# Side-chain swaps in a minibinder against a cytochrome c domain-containing protein

The target is a cytochrome c domain-containing protein from a Gemmatimonadales bacterium.

Target sequence: MAKLNPNSPRSPFPAILSLLFLSLLAGCGEQEDWSPLDGPWDPNHPDAEAILQAPAPDAPIDVEMAEAGERWYRVRGCLACHRLDDEDVVGPSLKGITLRREYDWYRAMVLRPDSMLQNDPIAQELLEIYRIPMPRQGVDDLRVRAMWEFHRQLDREAFSLEGR

Starting binder sequence: MEEDYRIAREIILEIVERYRALGDEEGLFAAQTAKAFVDYYLEMGEDITIEEFLEEKREAFRHASPAVFEVLDELLERLRRS

This is the structural model for those sequences.
Amino acid sequence: MAKLNPNSPRSPFPAILSLLFLSLLAGCGEQEDWSPLDGPWDPNHPDAEAILQAPAPDAPIDVEMAEAGERWYRVRGCLACHRLDDEDVVGPSLKGITLRREYDWYRAMVLRPDSMLQNDPIAQELLEIYRIPMPRQGVDDLRVRAMWEFHRQLDREAFSLEGR
Amino acid sequence: MEEDYRIAREIILEIVERYRALGDEEGLFAAQTAKAFVDYYLEMGEDITIEEFLEEKREAFRHASPAVFEVLDELLERLRRS
Repeated sequence: MAKLNPNSPRSPFPAILSLLFLSLLAGCGEQEDWSPLDGPWDPNHPDAEAILQAPAPDAPIDVEMAEAGERWYRVRGCLACHRLDDEDVVGPSLKGITLRREYDWYRAMVLRPDSMLQNDPIAQELLEIYRIPMPRQGVDDLRVRAMWEFHRQLDREAFSLEGR
Repeated sequence: MEEDYRIAREIILEIVERYRALGDEEGLFAAQTAKAFVDYYLEMGEDITIEEFLEEKREAFRHASPAVFEVLDELLERLRRS
């Protein structure tokens, strides 16, 4: 992961050597703890597609992402309506959500719930049961991806403990 | 526990009971949704006021559920007067 691509040509020879030297340093000592989880999300980051891609169901848990997902799930107030135990409050408990739904469905429901309520039969059935439409939460794709990792961690613990 | 939380909880409990007594099920669901946000405030652990939190949730529901919006609007109006 390239964190920095400075281009600073001042003269032909020193600039070329500096670029090569900076390249080697960047590749050789990636000590920086930059993480998209620590600041504003940049959808144009060169690694954005990889960061946002849902893992295979059996992929190891990214603990840092899951911890960020837990914080955002709490801070955005998802827990007020969506418990993570066996109880419902306003909406369904999301315990087991990674076993019931695909990431793309979850993502669409969080990012564009009004569209899902108009067009998706599962979302329509849930609205009939729970009565209160889920509002748009004002979160970006990274937050959704991180909250999904948090759900994966919880569901892995709750439903399957293969050598953990 | 901040004093505004205590006042907000008293107000929303009254609103819930009002809709229950009227037999207005849609109003009751909306009031119970607003109550869930008030109850959650204590678990949140963030450095915002309950007024700021409830304002954010009111705006989130403006188009999704006018019923929830109106309950939160009444709650906020009464909280500000107390």

All structures and binding changes described here are computational predictions, not experimental observations.

## 1. F29K

Binder F29, in helix 2, lies against target R131 and I132. Applied to the starting binder, F29K is predicted to be beneficial for binding. Lysine keeps both partners, so the contacts do not explain the gain. This variant becomes the reference, the best design so far and the basis for the next step.

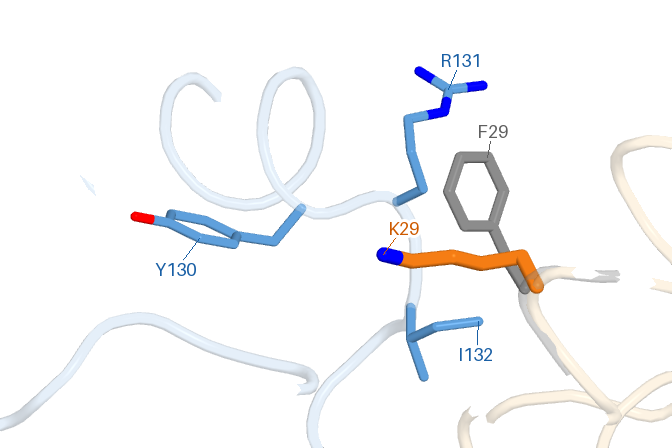
F29K beside target Y130, R131 and I132, with the old side chain gray, the new one orange and target residues blue. Each close-up shows one of several predicted models, with close polar atoms joined by dashes; a bond that most other predictions lack is treated as absent in the text.

## 2. K29R+Y40S+K57Q+F69Y

Binder K29 touches target R131 and I132. Y40 (helix 2) covers target R74, G77, L79 and A80, hydrogen-bonding to the R74 backbone. K57 (helix 3) bonds to the target R76 backbone, while F69 (helix 4) has no lasting contact.

Applied to the reference, these swaps favor predicted binding and are carried forward. Q57 hydrogen-bonds to target Q137, R29 sits against target R131 despite their like charges, and Y69 stays off the interface. S40 retains only target A80, while binder F37 and E43 gain target G77 and L79, respectively. The small serine may let its neighbors settle closer, although no swap is tested alone.

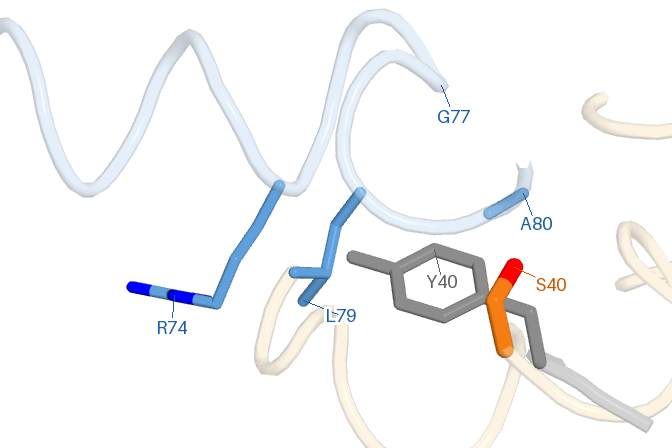
Y40S with target R74, G77, L79 and A80.

## 3. M44E

Binder M44, in helix 2, rests on target V75, and its backbone hydrogen-bonds to target R74. Versus the reference, M44E is predicted to bind worse. Glutamate lies against R74 without either earlier interaction, and binder E43 loses target L79. A carboxylate is probably a poor partner for the nonpolar V75.

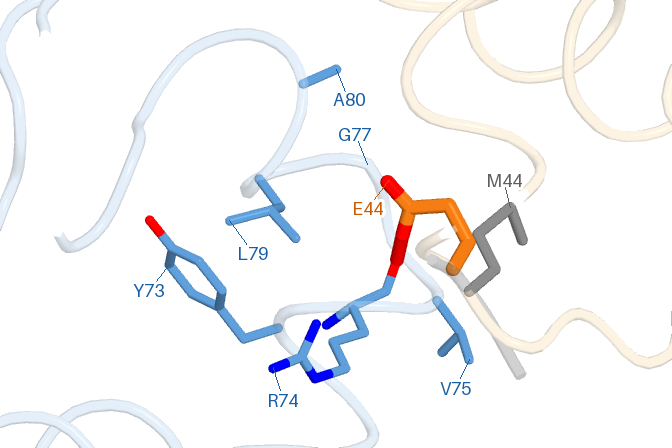
M44E with target Y73, R74, V75, G77, L79 and A80.

## 4. T33F+F37T+M44V+E46R

Along binder helix 2, T33 touches target V90, F37 covers target G77, A80 and C81, and M44 meets target R74 and V75. Loop residue E46 touches V75 too and forms a salt bridge with target R71.

The combination is predicted to be strongly detrimental to binding. No reliable bound arrangement emerges. Losing the F37 ring and placing arginine opposite target R71 are plausible causes.

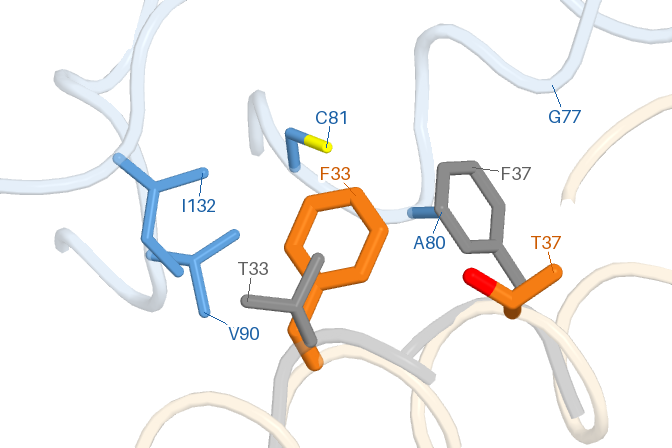
T33F+F37T with target G77, A80, C81, V90 and I132.

## 5. F37I+G45D+F61W+E77R

Binder F37 covers target G77, A80 and C81, loop residue G45 grazes target R74, and F61 (helix 3) rests on target I132 and P135. E77 (helix 4) is off the interface.

In the model, these swaps disfavor binding. W61 keeps both partners and D45 only brushes target R71 and R74, but I37 retains just A80. Binder M44 loses its hydrogen bond, and binder F53 and A60 lose their packing. Branched isoleucine may cover the target backbone less well than a flat ring.

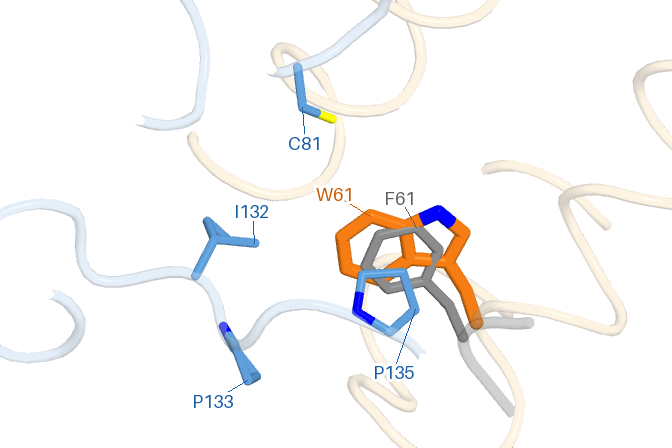
F61W with target C81, I132, P133 and P135.

## 6. E56K+A60G+A64F+S65L

In binder helix 3, E56 forms a salt bridge with target R76 and A60 touches target P135. In the following loop, A64 also meets P135 and S65 grazes target P133.

Versus the reference, this variant is expected to bind much worse. F64 and L65 spread over target I132 through P135, but K56 finds no partner and G60 makes only glancing contact. Binder Q57 loses target Q137, and binder F61 and V68 lose target I132. Charge reversal and a bulkier loop may together displace helix 3.

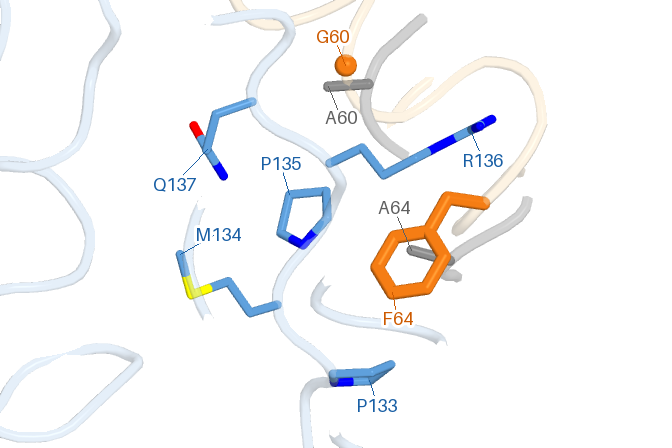
A64F+A60G with target P133, M134, P135, R136 and Q137.

## 7. S40I+F53N+Q57R+A60T

Binder S40 touches target A80, while F53, Q57 and A60 in helix 3 meet target G77, Q137 and P135, respectively. This step is predicted to be detrimental to binding.

I40 adds target L79, R57 bonds to the target R76 backbone instead, T60 keeps P135 and N53 disengages. Binder E43 loses L79 and its salt bridge with target R83, perhaps crowded out by isoleucine, and binder F61 loses target I132.

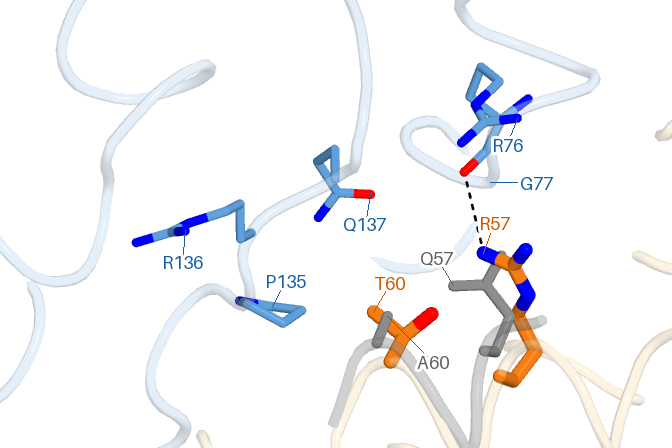
Q57R+A60T with target R76, G77, P135, R136 and Q137.

## 8. F37Y+E43R+E56A+A64G

Binder E43 (helix 2) bonds to target R74, touches target L79 and pairs with target R83, while E56 pairs with target R76. F37 covers target G77, A80 and C81, and A64 meets target P135.

Applied to the reference, these swaps disfavor computed binding. Y37 preserves the ring's contacts, but R43 keeps only L79, A56 has no partner and G64 leaves P135. The loss of both salt bridges is a likely contributor.

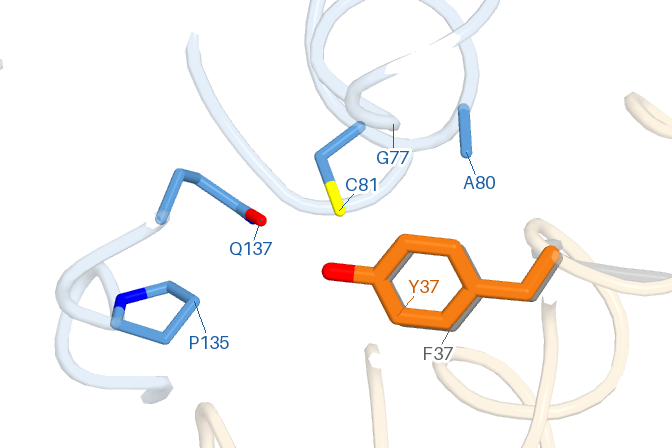
F37Y with target G77, A80, C81, P135 and Q137.

## 9. F37L+E46R+Q57A+A60V

Binder F37 lies over target G77, A80 and C81, while E46, Q57 and A60 engage target R71, Q137 and P135, respectively. The variant is predicted to bind far worse than the reference.

V60 keeps P135, but L37 hardly reaches A80, R46 touches target V75 without a salt bridge, and A57 loses the hydrogen bond. Binder E43 and F53 also lose contacts. Weaker packing and lost polar pairing probably add up.

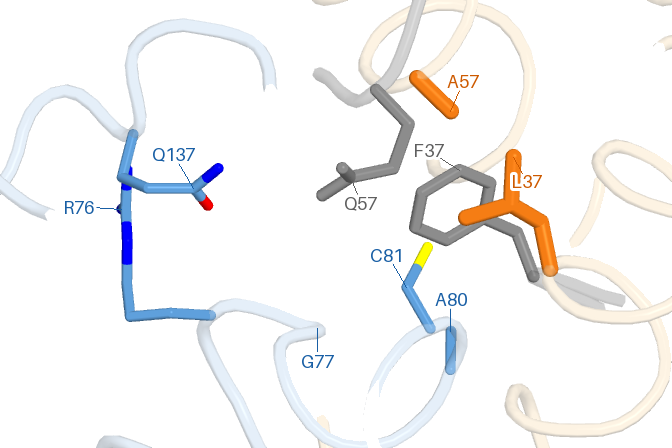
F37L+Q57A with target R76, G77, A80, C81 and Q137.

## 10. F53Y

Binder F53 rests against target G77. F53Y is predicted to be roughly neutral for binding and is not kept. Tyrosine only skims target V75, G77 and A80, suggesting that its hydroxyl is tolerated but adds nothing useful.

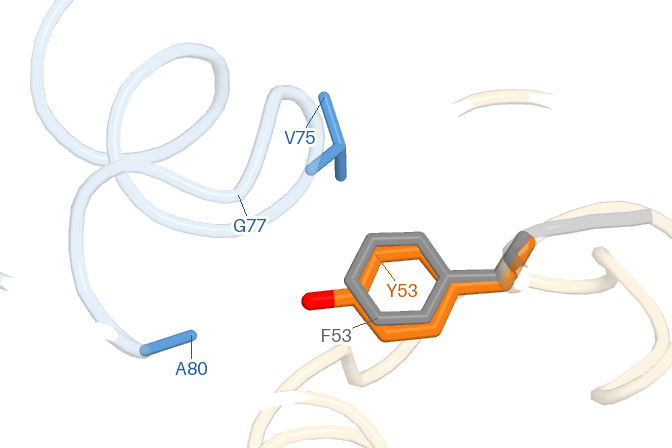
F53Y with target V75, G77 and A80.

## 11. E77R

Binder E77, in helix 4, makes no persistent target contact. In the model, E77R is about binding-neutral, and the reference stands. Arginine also stays clear of the target, presumably why reversing this charge matters little.

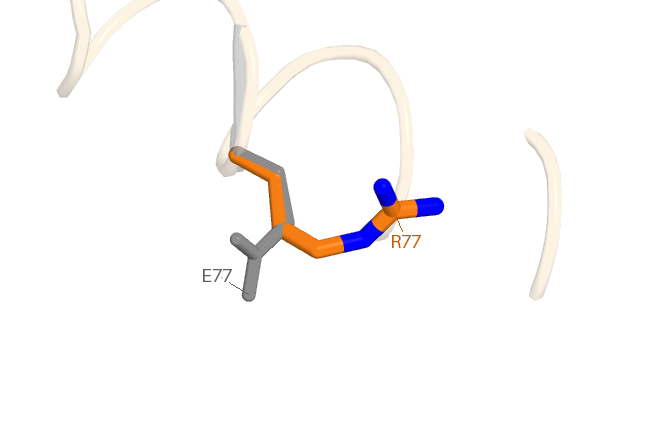
E77R, with no target residue near enough to draw.

## 12. E43D+F53K+E56R+F61L

Binder E43 and E56 pair with target R83 and R76, F53 touches target G77, and F61 covers target I132 and P135. Versus the reference, the variant is expected to bind much worse.

Its placement on the target is too uncertain to assign contacts. New positive charges near R76, a shorter acid and the loss of two rings could all contribute.

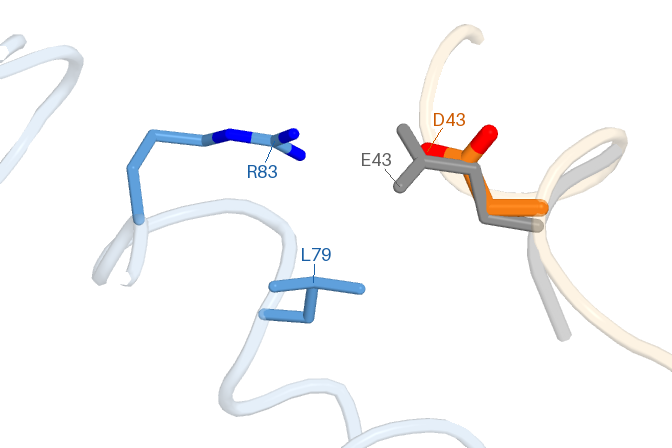
E43D laid onto the reference pose, with target L79 and R83.

## 13. F37Y+G45D+E46Y+Q57S

Binder F37 covers target G77, A80 and C81, G45 grazes target R74, and E46 and Q57 pair with target R71 and Q137. These swaps are predicted to be detrimental to binding.

Y46 trades the salt bridge for a hydrogen bond to the target V75 backbone, Y37 misses G77, D45 remains peripheral and S57 has no partner. Binder E43 and M44 lose contacts too. The new bond apparently cannot offset these losses.

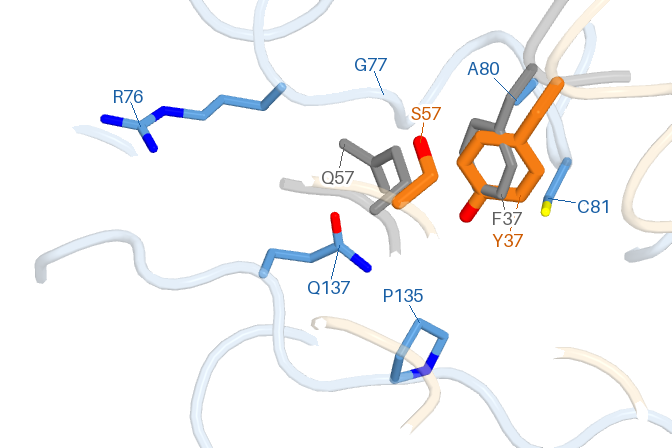
F37Y+Q57S with target R76, G77, A80, C81, P135 and Q137.

## 14. G27F+S40Y+Q57K+Y69F

This step restores three starting residues and changes G27 in helix 2. Binder S40 touches target A80 and Q57 bonds to target Q137, while G27 and Y69 lack partners.

The set disfavors modelled binding. Y40 and K57 regain their original contacts, but K57 lies near the like charge of target R76, and binder F37 loses target G77. Binder R29 shifts from target R131 to V89, V90 and I132. This fits the idea that Y40 obstructs F37, although F27, which stays off the target, complicates the comparison.

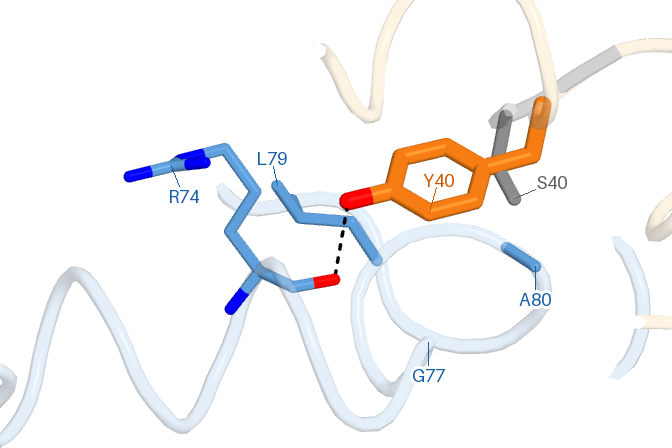
S40Y with target R74, G77, L79 and A80.

## 15. A36N+E46W+A60V+A64V

Binder A36 (helix 2) brushes target A80, V89 and V90, E46 engages target R71 and V75, and A60 and A64 touch target P135. The variant is predicted to bind far worse than the reference.

N36 remains marginal and both valines reach P135, but W46 disengages. Binder F37 and F53 lose target G77, and binder M44 loses its hydrogen bond. Added bulk may shift the binder, compounding the lost salt bridge.

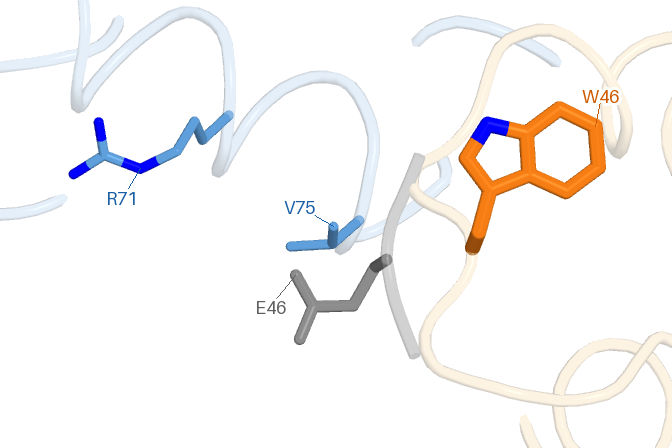
E46W with target R71 and V75.

## 16. F37M+S40P+F53Q+F61L

Binder F37, S40 and F53 together cover target G77, A80 and C81, while F61 meets target I132 and P135. This combination is predicted to be severely detrimental to binding. The model finds no dependable complex. Removing three rings probably erodes packing, and proline may distort helix 2.

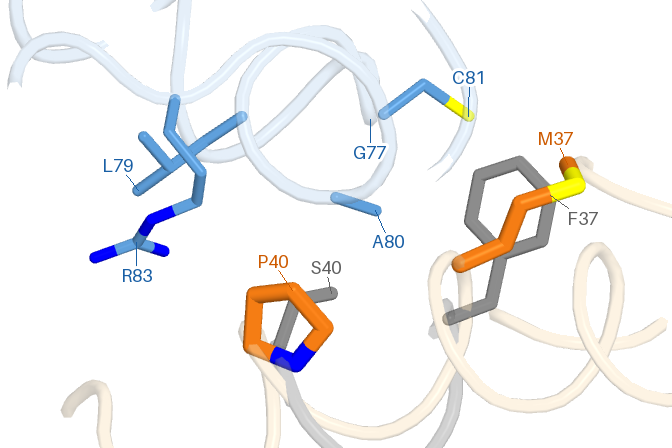
F37M+S40P laid onto the reference pose, with target G77, L79, A80, C81 and R83.

## 17. M44I+D47P+E77R+R81A

Binder M44 touches target V75 and bonds through its backbone to target R74. Binder D47 (loop), E77 and R81 (helix 4) have no lasting contacts.

Applied to the reference, these swaps favor predicted binding and are kept. I44 holds V75 without the hydrogen bond, and the other three stay off the target. Binder A36 and I48 gain packing against target A80 and V75, respectively, and Q57 adds a bond to the target R76 backbone. Isoleucine and a loop-stiffening proline may improve the fit, but neither is isolated; E77R alone is about neutral in step 11.

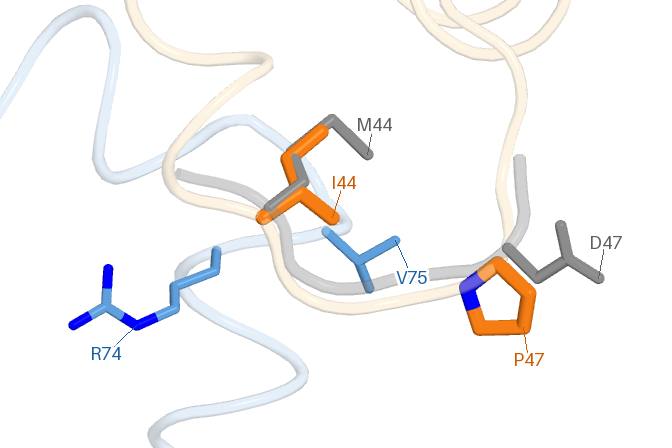
M44I+D47P with target R74 and V75.

## Final design and what the predictions favor

The best design comes from step 17. It carries F29R+Y40S+M44I+D47P+K57Q+F69Y+E77R+R81A and is predicted to bind far better than the start, with a confidently modelled interface.

Final binder sequence: MEEDYRIAREIILEIVERYRALGDEEGLRAAQTAKAFVDSYLEIGEPITIEEFLEEQREAFRHASPAVYEVLDELLRRLRAS

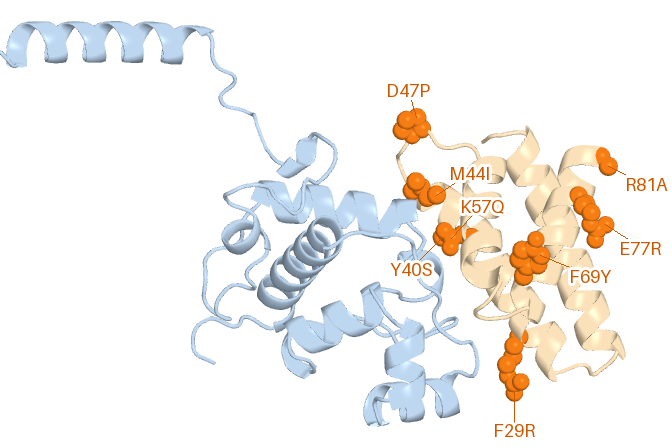
The final complex, with the target pale blue, the binder pale orange and side chains that differ from the start as orange spheres.

Most steps combine swaps, so preferences at single positions are inferences. The predictions favor aromatic rings at binder positions 37 and 53 over the target patch of G77, A80 and C81, with small residues at 36 and 40. They also favor nonpolar side chains at 44 and 48 against target V75. Binder F61, supported by A60, A64 and V68, covers target I132 and P135, whereas position 29 needs no ring.

Around this packing, the predictions favor glutamates at binder positions 43, 46 and 56, facing target R83, R76 or R71: E43 and E56 form salt bridges with the first two, while E46 only rests against R71 in the final model. Glutamine at 57 supplies hydrogen bonds to target Q137 and the R76 backbone. The predictions argue against replacing those acids with positive residues, putting an acid at 44, removing the ring at 37, or adding bulk at 40, 60 and 64.